The target is a DUF2185 domain-containing protein from Myxococcota.

Target sequence: METPMSDREFAAYVCDHVFEGSRPVLLVAHEDGAWQFLCGDSHGSDAIPRVVGMNHILDADPSLRDVLNLPNNWEAERSSVGLAWTRTRLDPTAQ

Starting nanobody, numbered sequentially along the chain: QVQLVESGGGLVQAGGSLRLSCAASGFTSSISAMAWFRRAPGKEREFVAAIGFVGGSLFYTDSVKGRFTISRDHAKNTVSLQMNSLRPEDTAVYYCAANFVRPGSRRFPGYWGQGTRVTVSA

Predicted starting complex, target first:
């Protein structure tokens, strides 16, 4: 079944490590309609979120399609590429 | 703290144009990207356009390509959305969004404005 939002060219946010290919995607967040594909590590003040096309990220790692069914305000985490995703509902954070 | 303020919404006839603006203030780190989303009555929020401040990457949802242009004001942390050839289906509340670095966090927190209403009449 096709998911219209997940199959279209949308902006996704990535951390520098994912953007540069130095670390794999281990954390995926779907929050407030936005998608983030992240290395899973904490980021310092010099980190720069990057904007990429979602199809670019999925082409680089097709296993990420397994978590495109994440409901809004959920995240998924895995300890290594190839391992199972643990899915967690995100609590609203203070804004 | 962080505030995103949209402006420029209003009522316009089909075929017309509007320019939305979004100003960000109250942040402690540099903004690296900003985006516009919209929510039509009875529908879920959908992505419209995004601009990356590093590298200048531009992204648009298919239904607005060629009609909408996102741009950045280099003097400020502001972005604009020029909307041309408007259609009734563009009617929605338009939200500005930004994701910021929070040191020590694994995710980039998202901040949203209150929205600005755009109504396109037939």

Every structure and binding outcome here is computed, not measured.

Q: Is the combination of S105G, R106E and F108R deleterious to binding?

A: Yes, it is predicted to be. The starting binder's CDR3 loop bonds to target His43 through the Ser105 backbone, pairs Arg106 with target Glu75 and Glu77, and seats Phe108 among target Cys15, Leu38, His43 and Pro49. The variant cannot be placed reliably, but plausibly it sets acid against acid and puts a charge in a largely nonpolar pocket. The starting design remains the baseline.

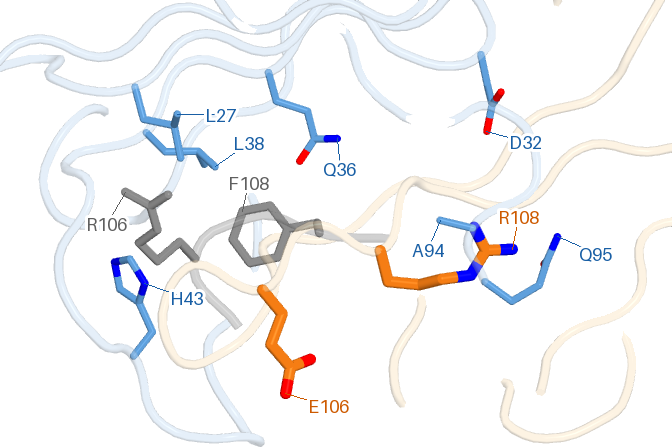
R106E and F108R with target Leu27, Gln36, Leu38 and His43; old side chains are gray, new ones orange and target residues blue. These views use one predicted model apiece and draw its polar contacts as dashes; the description keeps to bonds found in a majority of the models.

Q: If F108Y were made, would binding suffer?

A: Yes, predicted binding would suffer. Tyrosine adds only a hydroxyl, so the pocket around target Cys15 and Leu38 may lack room or a partner for it. No dependable model of the complex confirms this.

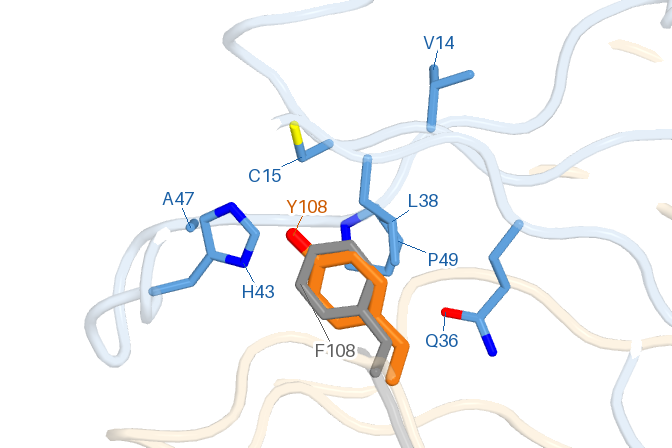
F108Y with target Cys15, Leu38, His43 and Pro49.

Q: Are S32Y, V101A and G110V tolerated without loss of affinity?

A: Yes, predicted affinity is about unchanged. Binder Tyr32 trades a hydrogen bond to the target's Pro49 backbone for contact with Ile48 and Pro49, while binder Ala101 loses valine's fit against target Ala47 and Pro49. Binder Val110 only grazes target Gln36. Gains and losses may cancel, and the baseline stays.

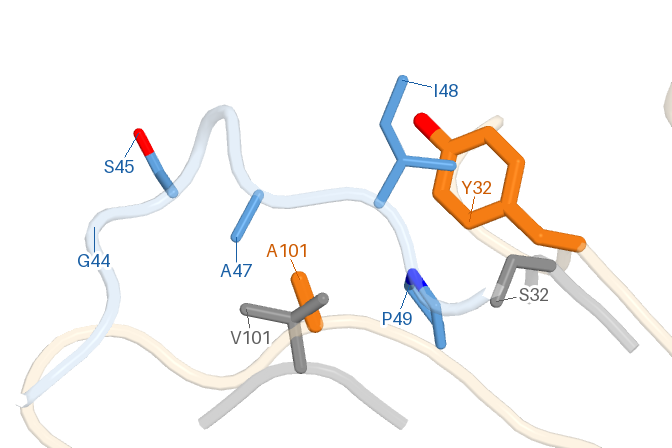
V101A and S32Y with target Ala47, Ile48 and Pro49.

Q: Would I regret ordering G52A with G104S?

A: Probably; predicted binding gets worse. In the baseline, binder Gly52 skims target Val51, and binder Gly104 hydrogen-bonds through its backbone to target Ser42 and His43. Serine might disfavor that backbone shape, but the variant's placement is uncertain and neither substitution is isolated.

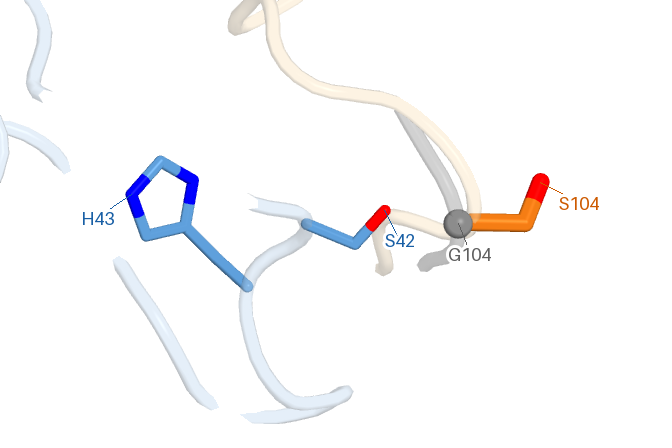
G104S with target Ser42 and His43.

Q: Were the binder to carry R106I and F108M, how would it fare against the baseline?

A: Likely worse, by prediction. No trustworthy arrangement emerges, but isoleucine cannot form arginine's salt bridges to target Glu75 and Glu77, and flexible methionine may fill the pocket less well than a flat ring.

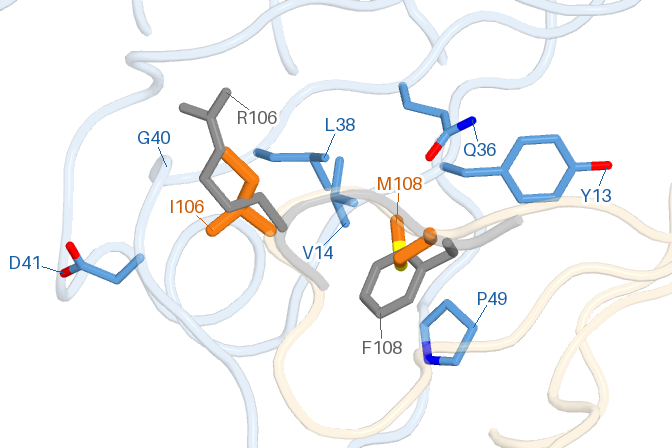
R106I and F108M with target Leu38, Gly40, Asp41 and Pro49.

Q: Is G52D deleterious to binding?

A: No; it brings a large predicted advantage. Where glycine hardly reaches target Val51, the new CDR2 aspartate hydrogen-bonds to that residue's backbone and lies against target Arg50, forming a salt bridge. The carboxylate thus finds both a positive charge and a backbone donor, which probably explains the gain. This variant becomes the baseline.

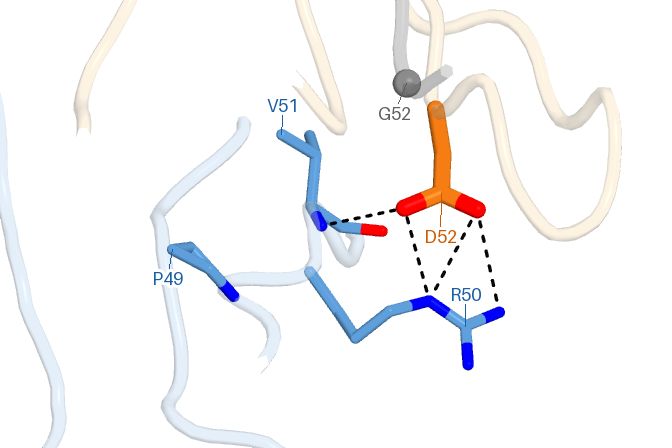
G52D with target Pro49, Arg50 and Val51.

Q: If G55T, V101F and R107K were made, would binding suffer?

A: Yes, predicted binding would suffer badly. Binder Lys107 keeps arginine's salt bridges to target Glu31 and Glu75 but exchanges target Leu90 for Leu27. Binder Phe101 reaches into the pocket used by its neighbor Phe108, while Thr55 adds little. Binder Phe47 also loses target Phe10, suggesting a wider shift that cannot be assigned to one substitution.

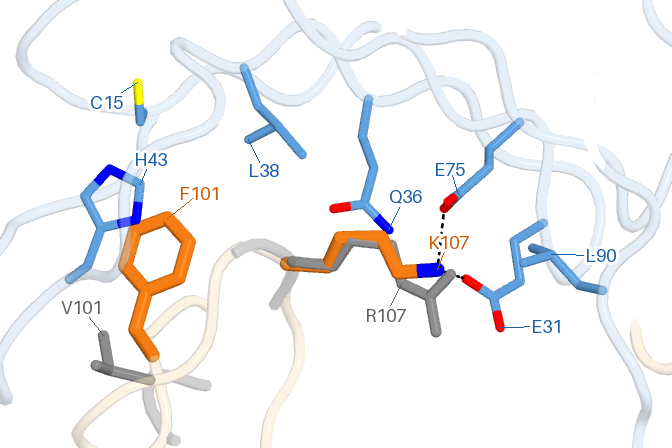
R107K and V101F with target Cys15, Glu31, Leu38, Glu75 and Leu90.

Q: Are S32Y and N99L tolerated without loss of affinity?

A: Yes, and predicted affinity even improves. Binder Leu99 gives up asparagine's hydrogen bond to target Tyr13 but still rests on that ring and adds target Pro49. Binder Tyr32 again replaces a hydrogen bond with cover for target Ile48 and Pro49. This patch seems to reward nonpolar contact, and both substitutions join the baseline.

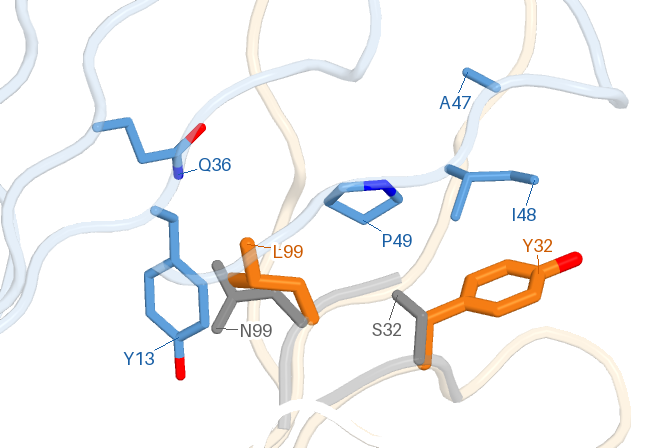
N99L and S32Y with target Tyr13, Ile48 and Pro49.

Q: Is a variant with A33Y, F59Y and L99V something I'd regret ordering?

A: Probably; computed binding weakens. Binder Tyr33 gains fuller contact with target Tyr13 and Val51, binder Tyr59 adds a hydrogen bond to the target's Val51 backbone, and binder Val99 keeps leucine's partners. However, binder Asp52 no longer sits snugly against target Arg50 and Val51. Crowding is possible, though the contacts do not clearly explain the loss.

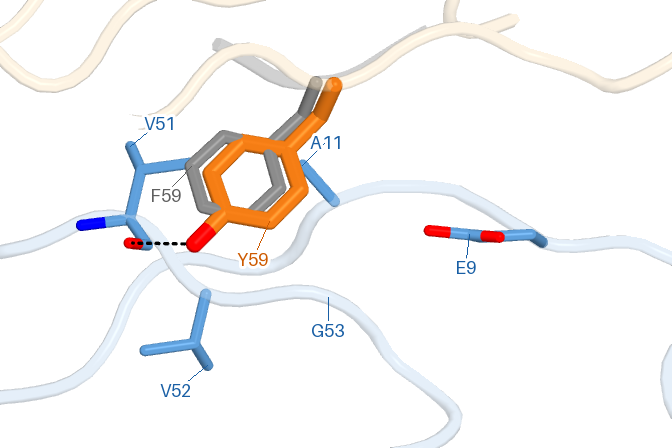
F59Y with target Ala11, Val51, Val52 and Gly53.

Q: How would a binder carrying F59V and P103G compare with the baseline?

A: It is expected to do worse. Binder Phe59 spans target Ala11, Val51, Val52 and Gly53; valine keeps only the last and meets target Glu9 and Phe10 instead. Binder Gly103 loosens proline's contact with target Gly44 and Ser45. Lost nonpolar cover and a floppier loop could both contribute.

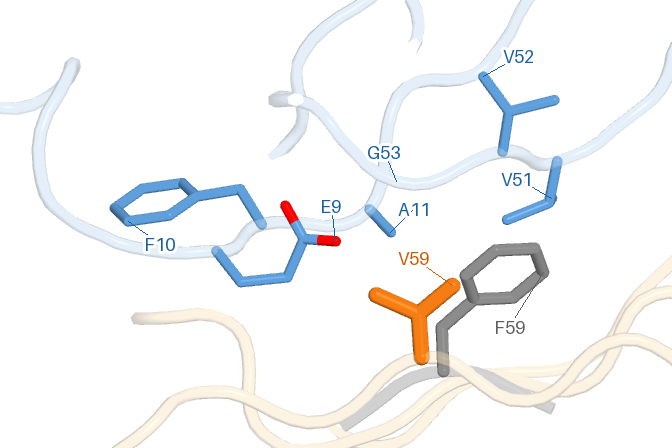
F59V with target Glu9, Phe10, Ala11, Val51 and Gly53.

Q: Is F108D deleterious to binding?

A: Yes, severely so in the prediction. The backbone hydrogen bond to target Gln36 survives, but the ring's contacts with target Cys15, Leu38, His43, Ala47 and Pro49 vanish. Binder Arg106 also loses its bond to target His43. A short, charged side chain appears ill suited to this pocket.

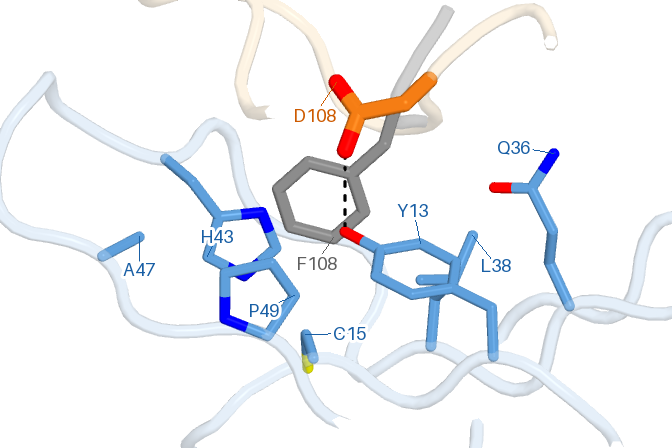
F108D with target Cys15, Gln36, Leu38, His43 and Pro49.

Q: If G55D were made, would binding suffer?

A: No, predicted binding would hold steady. Aspartate turns a glancing contact with target Arg50 into a salt bridge, while binder Val101 and Phe108 lose target Ser45 and Ala47, respectively. With binder Asp52 already paired to that arginine, another acid may add little. The baseline is unchanged.

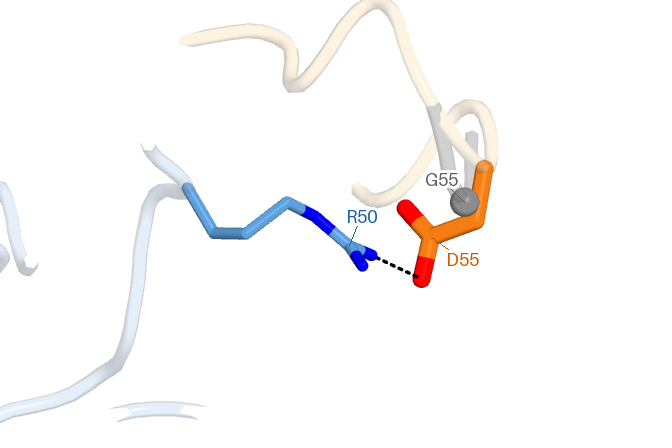
G55D with target Arg50.

Q: Are L99Y and G104V tolerated without loss of affinity?

A: No, much of the predicted affinity is lost. Binder Val104 lacks glycine's backbone hydrogen bonds to target Ser42 and His43, and binder Tyr99 keeps target Tyr13 but loses Pro49. A branched residue may distort the loop, and tyrosine may be too bulky for leucine's place.

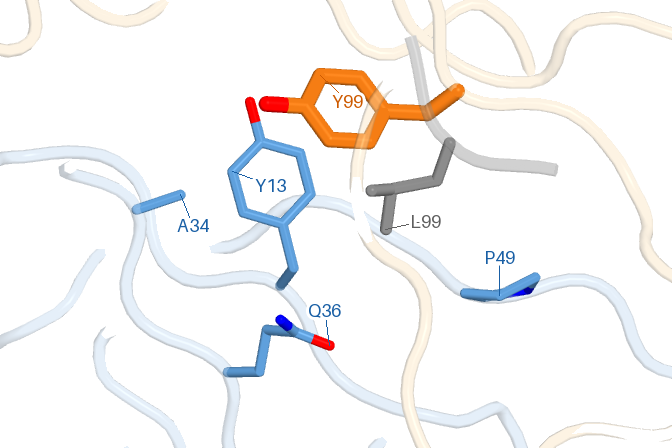
L99Y with target Tyr13, Ala34, Gln36 and Pro49.

Q: Would I regret ordering V54D with R106Y?

A: Probably; modelled binding gets far worse. Binder Asp54 adds a salt bridge to target Arg50, which valine merely lies against. Binder Tyr106, however, forfeits the salt bridges to target Glu75 and Glu77 and the backbone bond to target His43. Those losses plausibly dominate.

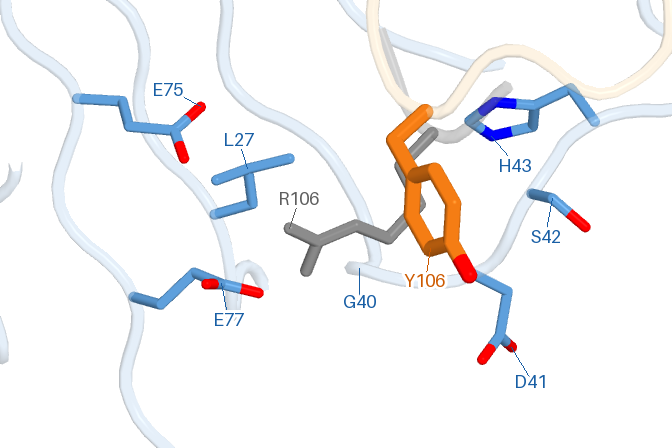
R106Y with target Leu27, His43, Glu75 and Glu77.

Q: Were the binder to carry D52H and G104L, how would it fare?

A: Far worse than the baseline, by prediction. With no reliable placement, the explanation is inferred: histidine removes the acid paired with target Arg50, and leucine may disturb the binder backbone where it meets target Ser42 and His43.

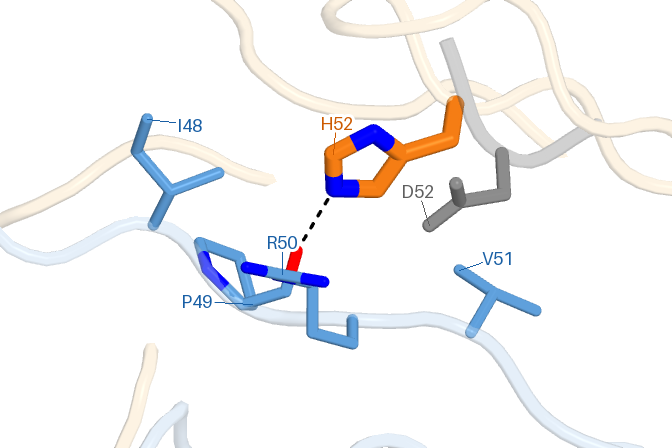
D52H with target Ile48, Pro49, Arg50 and Val51.

Q: Are V54W and S105N together deleterious to binding?

A: Yes, the prediction is weaker binding. Binder Trp54 keeps target Arg50 and adds Ile48, and binder Asn105 preserves the backbone bonds to target His43. Neither shows an obvious defect, although CDR3 loses contact with target Ala29, Ser45 and Ala47, which may account for the decline.

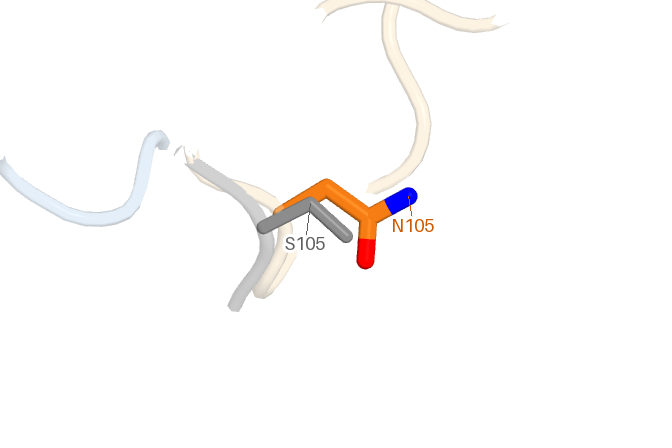
S105N, with no target residue near enough to draw.

Q: If G55R and F108W were made, would binding suffer?

A: Yes, it is expected to. Binder Arg55 brings a positive charge close to target Arg50, which likely repels it. Binder Trp108 reaches target Val14 but loses His43 and Ala47, and nearby CDR3 backbone bonds to target Ser42 and His43 break. The larger ring may be displacing the loop.

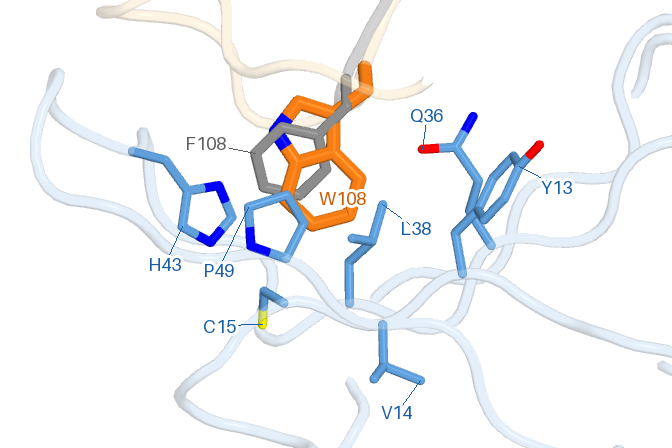
F108W with target Val14, Cys15, Leu38, His43 and Pro49.

Q: Are S29G, G55D and G110I tolerated without loss of affinity?

A: Yes, and computed affinity improves. Binder Ile110 settles against target Tyr13, where glycine makes no lasting contact. Binder Asp55 pairs with target Arg50, and binder position 29 has no steady partner before or after. Since G55D alone is neutral, the isoleucine is a plausible contributor, though it is not isolated. All three substitutions are carried forward.

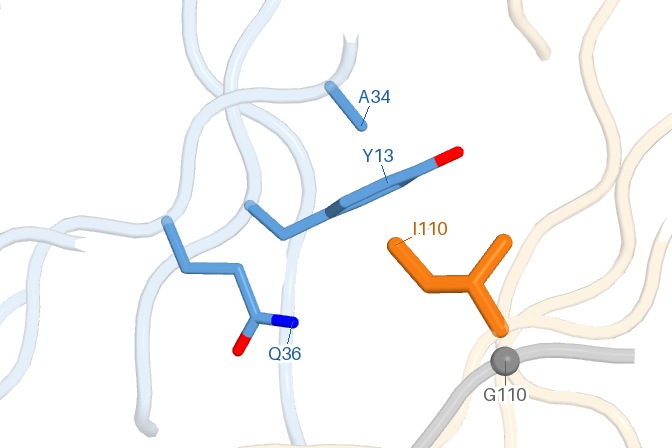
G110I with target Tyr13, Ala34 and Gln36.

The best design overall carries S29G, S32Y, G52D, G55D, N99L and G110I. It is predicted to bind far better than the start, with a confidently modelled interface.

Final sequence: QVQLVESGGGLVQAGGSLRLSCAASGFTGSIYAMAWFRRAPGKEREFVAAIDFVDGSLFYTDSVKGRFTISRDHAKNTVSLQMNSLRPEDTAVYYCAALFVRPGSRRFPIYWGQGTRVTVSA

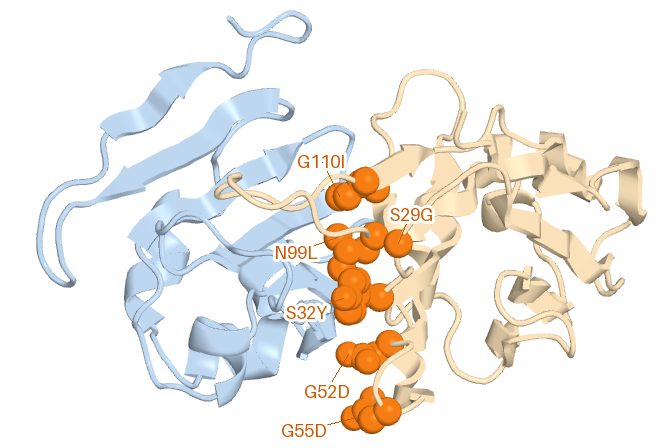
The whole final complex, with the target pale blue, the binder pale orange and side chains that differ from the start as orange spheres.

Against this target, the predictions favor a CDR3 with Arg106 and Arg107 facing the target's acidic Glu31, Glu75 and Glu77, and with Phe108 in the pocket lined by target Cys15, Leu38, His43 and Pro49. They favor glycine at binder position 104, whose backbone bonds to target Ser42 and His43. In CDR2, Asp52 gives the clearest gain by engaging target Arg50 and the Val51 backbone, while binder Phe59 covers the adjacent nonpolar surface. Binder Tyr32, Leu99 and Ile110, each favored only in combination, supply hydrophobic contact around target Tyr13, Ile48 and Pro49.

The predictions disfavor tyrosine or aspartate at binder position 108. On the weaker evidence of combined substitutions, they also disfavor other replacements there, changes to binder Gly104, Arg106 or Arg107, a smaller residue at 59, aromatic bulk at 99 or 101, and positive charge beside target Arg50. An extra salt bridge or hydrogen bond does not by itself ensure better predicted binding.